A protein surface made largely of loops poses a chemical problem for a binder. Polar groups buried there give up water and need new hydrogen-bond partners, while nonpolar groups repay burial only if they fit closely. Here the target is a ubiquitin-like domain-containing protein from Hypocreales fungi, and the binder is a nanobody, numbered sequentially along its chain rather than by an antibody scheme. All structures and binding effects below are computed predictions, not laboratory measurements.

Target sequence: MADVPLQVISDNAVSERRITPSWTIGQLRAKLETVTGIPPAAQTLTLQAAPGAERIPIDAAGDDGIRLCAFPLVPYAELHCDKFVSAIFLA

Starting nanobody: QVQLQESGGGLVQAGGSLRLSCAASGSLSESDVMGWYRQAPGKEREFVATIGYVGIAAYADSVKGRFTISRDNAKNTVYLQMNSLKPEDTAVYYCAVYVYSPSGSPEYPDYWGQGTQVTVSS

In silico complex, binder last:
């Protein structure tokens, strides 16, 4: 499988990164910590495959063992890595 | 090389349904993404839906809840079930495949079908 270039977007950064489709979500989270500074447990991951597409959650199943090739990894799609903050913990 | 052939277009009344099919021939891999785009007269081609190899899909906001993309990997075929059709859905619908290439256009699928006309009358 060839690596896929994605635009990784977080609060303070936009970075093009090559993503390996055979990685699991857990492996992706480890790589994204290096890029975004967000610990894996605090990452909310969504994918926007094309302009005009919905942002789909890639972490919604709660199974970090899912391989990334399960998702429509379109070259230069936007991978949003946002810091999750629970409203309960803020209160 | 990938060749794509759409079918299933036609004329339908508003509120009706159509099912588009697109058969792919040639070499596809598990990382290749299939999808549907459409182009209305006088407008730019726009994204409709994509689907990965195992069936995870993403939709344009304008069609979410009305359209369903699906894929039959044994037949190398992608489908678009279009329900609750509106006159605004009138367009030529194109099947498309993304194959990663370092030299390819970053915003365009690598292969396109010839298109199938969908016309929704009010």
């Amino acid at each position: 499988m060839a690596d896929v270039p994605l635009q990784v977007i977080s609060d303070n950064a936009v970075s093009e990164r090559r993503i390996t489709p055979s990685w699991t979500i857990g492996q992706l989270r480890a790589k994204l910590e290096t890029v975004t500074g967000i610990p894996p447990a605090a990452q909310t991951l969504t994918l926007q495959a094309a302009p005009g597409a919905e942002r789909i959650p890639i972490d919604a199943a709660g199974d970090d063992g899912i391989r990334l090739c399960a998702f429509p990894l379109v070259p230069y799609a936007e991978l949003h890595c946002d810091k999750f903050v629970s409203a309960i913990f803020l209160a | 090389q990938v060749q794509l052939q759409e079918s299933g277009g036609g004329l339908v009344q508003a509120g009706g349904s159509l099912r588009l099919s697109c058969a792919a021939s040639g070499s596809l891999s598990e990382s290749d993404v299939m999808g549907w785009y459409r182009q209305a007269p006088g407008k730019e081609r726009e994204f409709v839906a994509t689907i990965g190899y195992v069936g995870i899909a993403a939709y344009a906001d304008s069609v979410k809840g009305r359209f369903t993309i699906s894929r039959d990997n044994a037949k190398n075929t992608v489908y678009l079930q279009m329900n609750s059709l509106k006159p605004e859905d009138t367009a030529v619908y194109y099947c498309a495949v993304y194959v990663y290439s370092p030299s390819g256009s970053p915003e365009y699928p690598d292969y396109w079908g010839q298109g199938t006309q969908v016309t929704v009358s009010s």

The starting design has no reliably modelled position on the target, so its residues have no known partners. The first candidate carries Y53K/Y59W in CDR2 and Y98Q in CDR3, replacing three tyrosines. According to the prediction, these substitutions make the binder worse at holding the target. Its placement stays uncertain, so contacts cannot explain why.

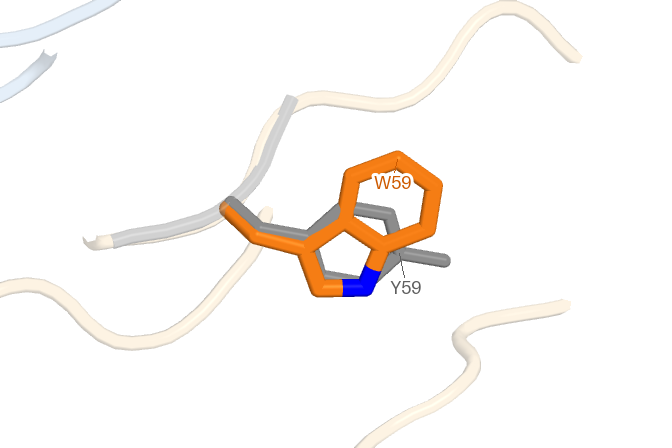
Y59W, with no target residue near enough to draw; close-ups show old side chains in gray, new ones in orange and target residues in blue. These views use one predicted model apiece and draw its polar contacts as dashes; the description keeps to bonds found in a majority of the models.

Again from the start, I51Y/Y59R puts an aromatic ring and a positive charge into CDR2. Binding is expected to decrease, and no dependable binding geometry emerges.

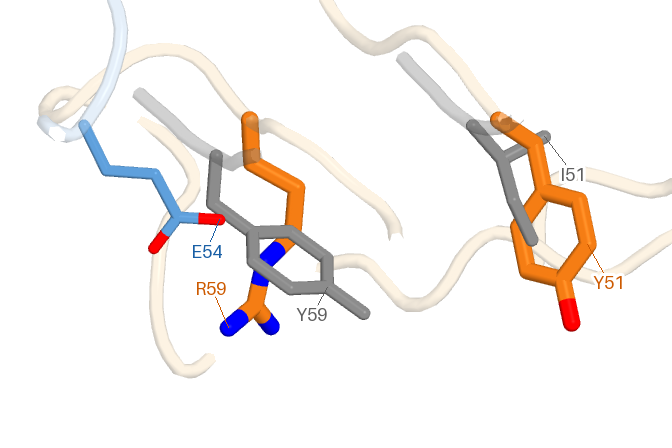
I51Y/Y59R, with target E54.

Y100F removes a single hydroxyl from CDR3. Should the binder carry it, its predicted affinity will fall. The complex remains too uncertain to assign that hydroxyl a role.

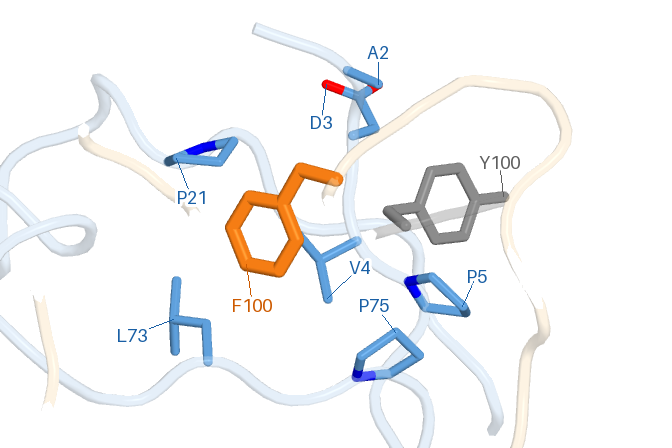
Y100F, with target A2, V4, P21, L73 and P75.

A58L/Y98K enlarges a CDR2 alanine and trades a CDR3 ring for a charge. Modelled binding strength seems lower than for the starting design, still without a trustworthy placement.

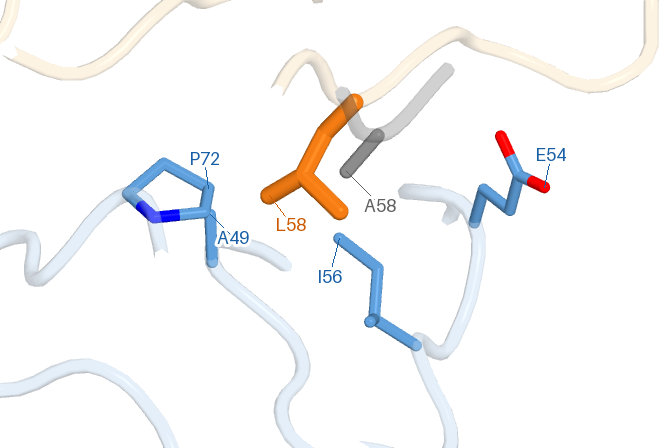
A58L, with target A49, E54, I56 and P72.

V54G strips a branched side chain from CDR2. Owing to this substitution, the predicted complex strengthens greatly, and the candidate becomes the best design so far. The binder now has a defined position, with its G54 grazing target C69 and A70. Such light contact hardly explains the gain; glycine may let the loop settle in this particular sequence.

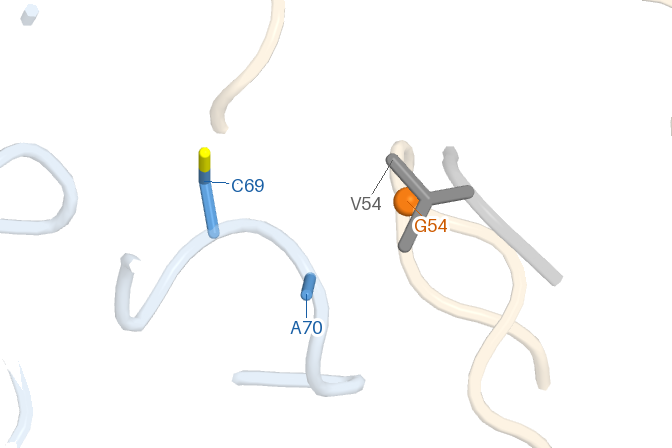
V54G, with target C69 and A70.

Built on that design, S31F/G52S/A57R changes three residues that only brush the target: S31 in CDR1 lies by target M1, A2 and P21, G52 in CDR2 by target C69 to P72, and A57 by target E54 and I56. The prediction has the binder holding the target better, and all three are carried forward. F31 packs against target P21 and C69, while S52 hydrogen-bonds to the backbone of target A70 and rests on F71 and P72. R57 remains peripheral. The binder also shifts, bringing framework F47 and D61 against target A49 and G52, respectively, while giving up some earlier contacts. Better nonpolar burial and a satisfied backbone group plausibly help, but no single substitution can be credited.

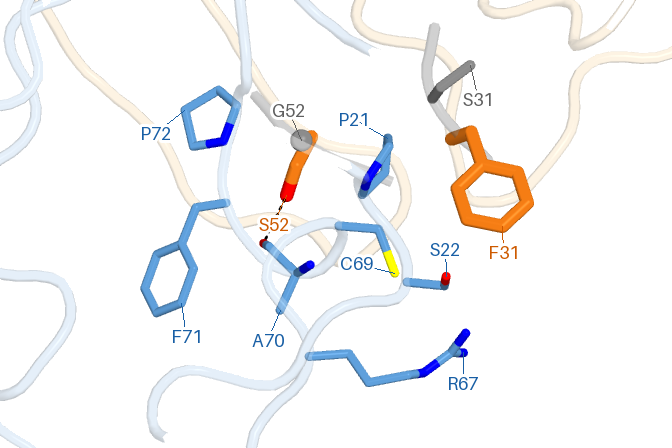
S31F/G52S, with target P21, C69, A70, F71 and P72.

G54V/G104S restores the CDR2 valine and adds a serine to CDR3, replacing two glycines that have no steady target partner. Binding is expected to increase, and this becomes the best design so far. V54 packs on target A70, while S104 makes no lasting contact. Binder F31 also reaches target M1, and binder Y100 gains a hydrogen bond to the backbone of target L73. Valine may suit the shifted arrangement as it did not suit the starting one, although its effect cannot be separated from the serine's.

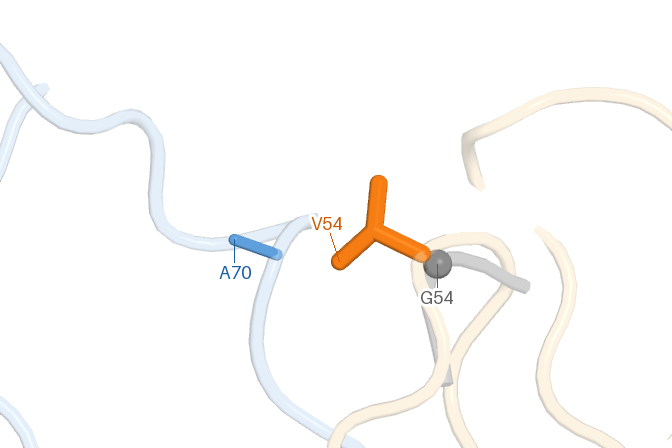
G54V, with target A70.

D110V removes a negative charge from a CDR3 position that has no steady contact. With it, predicted affinity holds about level, and the substitution is not kept. Valine finds no partner either, which is consistent with a position outside the interface.

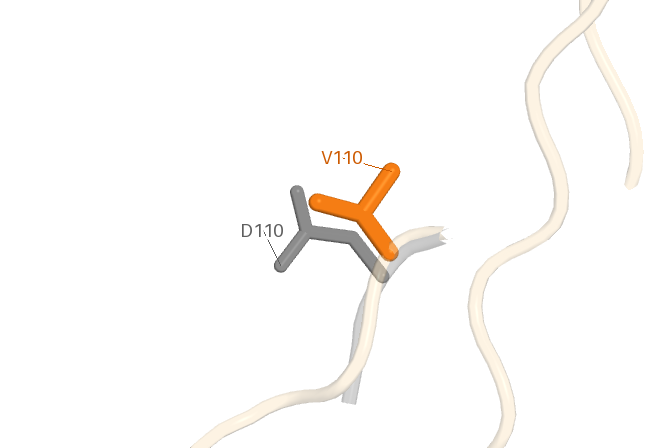
D110V, with no target residue near enough to draw.

F31S removes the ring lying against target M1, P21, S22 and C69. Modelled binding strength seems far lower than for the best design so far. Serine merely grazes this patch, and binder V33 and P102 lose their packing on target L73 and M1. This lone substitution shows that F31 matters, probably because its broad nonpolar face covers a surface that serine cannot.

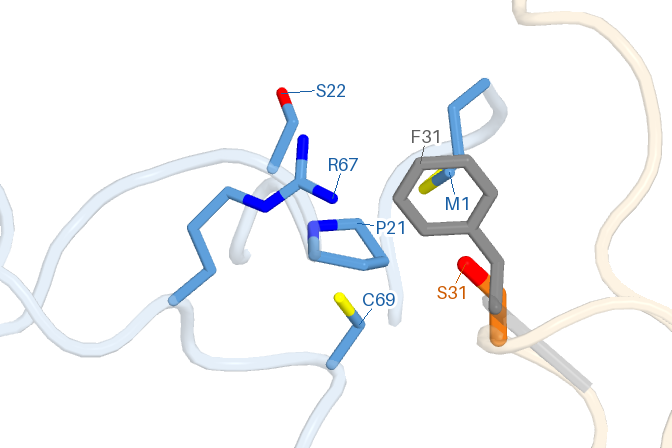
F31S, with target M1, P21, S22 and C69.

R57P/Y100I replaces an arginine that skims target E54 and I56, and a tyrosine that packs on target A2, V4, P21 and L73 while hydrogen-bonding to the L73 backbone. The predicted complex weakens, and the pair is dropped. P57 stays marginal, and I100 keeps only target A2 and V4. The shorter reach and missing hydrogen bond are likely causes, though proline may also constrain CDR2.

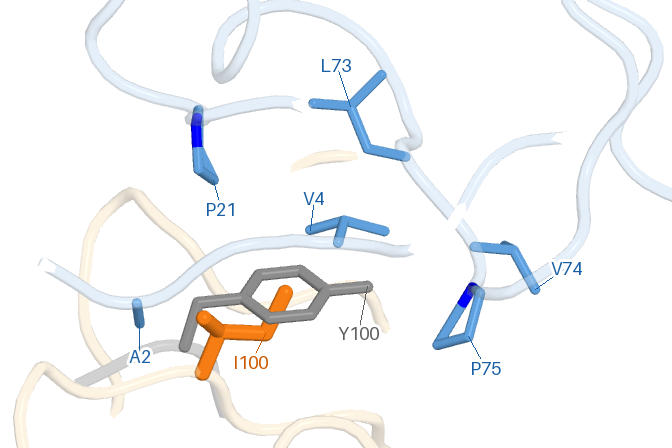
Y100I, with target A2, V4, P21 and L73.

In V33Y/Y59I/S101R, the outgoing CDR1 valine packs on target P72 and L73, the tyrosine bonds through its backbone to target E54, and the serine skims target A2. According to the prediction, the binder becomes much worse at holding the target. I59 keeps one of the backbone bonds, and R101 adds little. Y33 now hydrogen-bonds to the backbone of target L73, while binder Y100 loses its bond there and binder Y98 leaves target V74. The larger ring may displace CDR3, so a new hydrogen bond need not be a net gain.

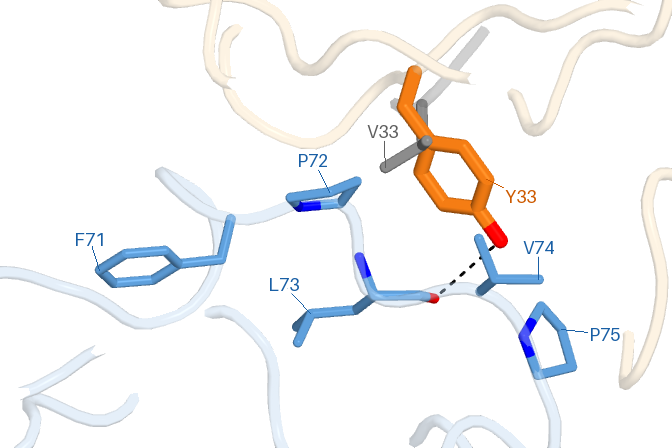
V33Y, with target P72, L73 and V74.

F31Y/I56M/P102F alters the ring on the target's P21 patch, a CDR2 isoleucine resting on target A70, F71 and P72, and a CDR3 proline resting on target M1. Binding is expected to decrease sharply. Y31 gains a hydrogen bond to target R67 but loses M1, M56 loses target P72, and F102 only grazes target A2. The added bond apparently cannot offset poorer packing at three places.

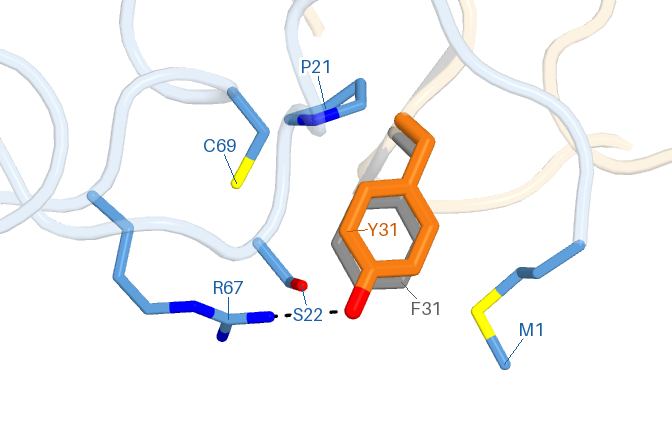
F31Y, with target M1, P21, S22, R67 and C69.

I51Q/Y100F changes an isoleucine that just reaches target P72 and takes the hydroxyl from the tyrosine bonded to target L73. Should the binder carry both, its predicted affinity will fall steeply. Q51 has no steady contact, and F100 retains only target V4. The hydroxyl may hold the ring in place, although a polar residue at 51 could also unsettle the binder's fold.

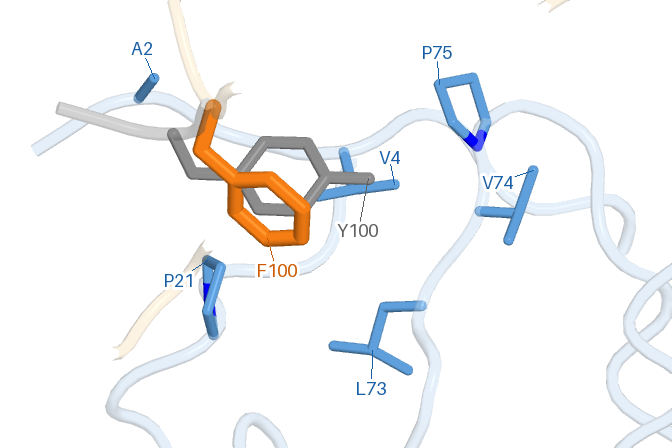
Y100F, with target A2, V4, P21 and L73.

F31I/V33L/S101A replaces the CDR1 ring on the target's P21 patch, the valine on target P72 and L73, and the serine near target A2. Modelled binding strength seems lower than for the best design so far. L33 extends to target V74 and A101 stays marginal, but I31 has no steady contact, and the salt bridge from binder E30 to target R67 disappears. Nonpolar character alone seems insufficient at 31; the ring's reach probably matters too.

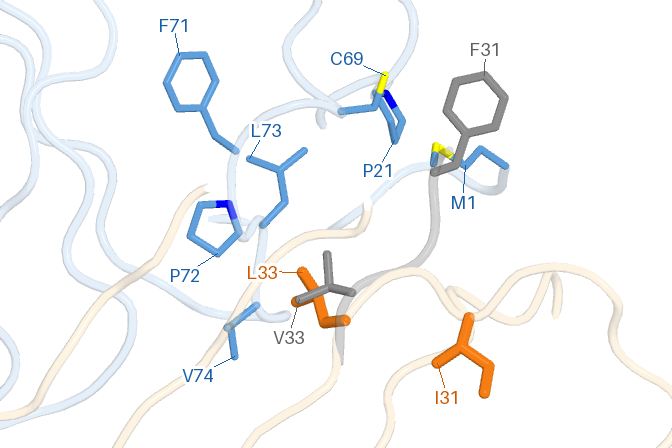
F31I/V33L, with target M1, P21, C69, P72, L73 and V74.

S101R by itself puts a long, charged side chain where serine skims target A2. Owing to this substitution, the predicted complex weakens. Arginine makes no firmer contact, while neighbouring binder Y100 trades target P21 for P75. The cost may be indirect, through a rearranged CDR3.

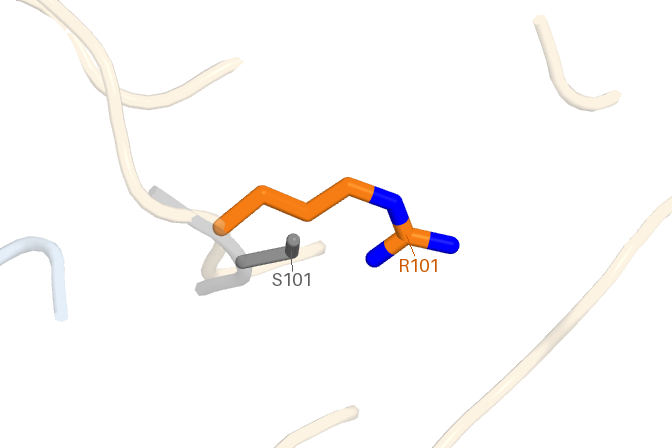
S101R, with no target residue near enough to draw.

Y98V/Y100M/P102V replaces three CDR3 contacts: Y98 on target V74 and P75, Y100 on target A2, V4, P21 and L73, and P102 on target M1. The prediction makes the binder far worse at holding the target, and it no longer has a reliable placement. These residues probably anchor the loop together, though their shares cannot be separated.

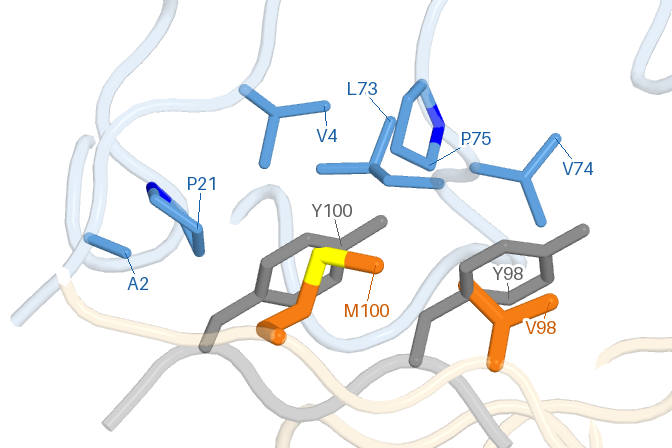
Y98V/Y100M, with target A2, V4, P21, L73, V74 and P75.

F31Y/I56M/Y100T changes the residues covering the target's P21 patch, its A70 to P72 stretch, and its surface around V4 and L73. Binding is expected to decrease greatly. Y31 keeps only target P21 and C69, M56 loses target A70, and T100 holds only target V4. Threonine has a hydroxyl but is presumably too short to stand in for tyrosine, and the other two substitutions also give up packing.

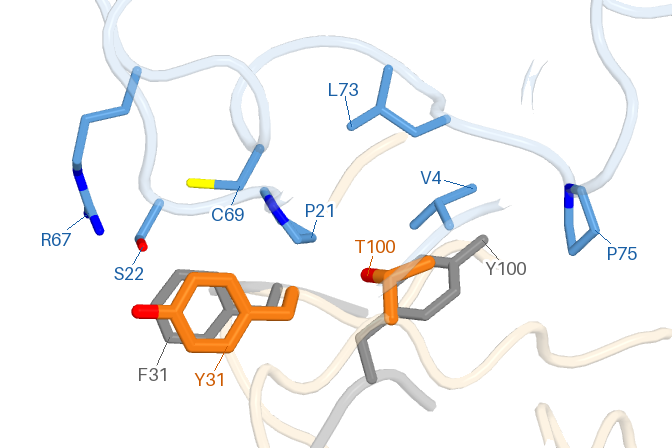
F31Y/Y100T, with target V4, P21, S22, C69 and L73.

A58N puts an amide in place of a CDR2 methyl group that packs on target I56. With it, predicted affinity falls. N58 keeps that contact and hydrogen-bonds to the backbone of target A49 and E54, but binder F31 and V33 lose target M1 and L73. The new bonds may not repay the cost of drawing the amide out of water and disturbing CDR1.

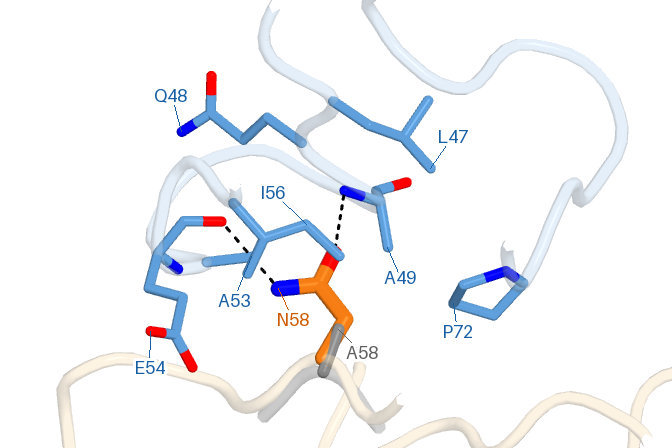
A58N, with target A49, E54 and I56.

The best design overall is the one reached with G54V/G104S. It differs from the start by S31F/G52S/A57R/G104S, has a confidently modelled interface, and is predicted to bind far better.

Final nanobody: QVQLQESGGGLVQAGGSLRLSCAASGSLSEFDVMGWYRQAPGKEREFVATISYVGIRAYADSVKGRFTISRDNAKNTVYLQMNSLKPEDTAVYYCAVYVYSPSSSPEYPDYWGQGTQVTVSS

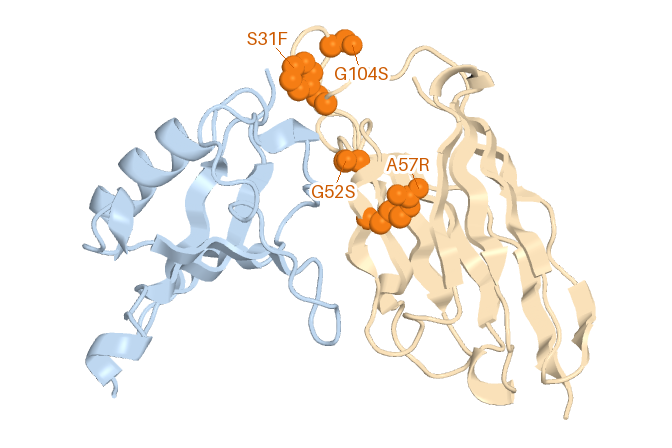
The final complex, with the target in pale blue, the binder in pale orange and side chains that differ from the start as orange spheres.

For this target, the predictions favor close nonpolar packing supported by hydrogen bonds to exposed backbone. The clearest preference is phenylalanine at binder position 31, covering target M1, P21, S22 and C69. Tyrosine is favored at 100, where it both packs and bonds to the backbone of target L73, flanked by binder Y98 on target V74 and P75 and binder P102 on target M1. Binder V33, S52, V54 and I56 fit along the target's A70 to L73 stretch, with S52 supplying a backbone hydrogen bond, though the evidence for these comes largely from combined substitutions. Around this centre, binder F47 covers target A49, A50 and A53, binder Y59 and D61 pair with the backbone of target E54 and G52, and binder E30 and K64 form salt bridges with target R67 and E54.

The predictions disfavor removing the aromatic rings at 31, 98 and 100, placing arginine at 101 or asparagine at 58, and gaining a hydrogen bond at the expense of established packing.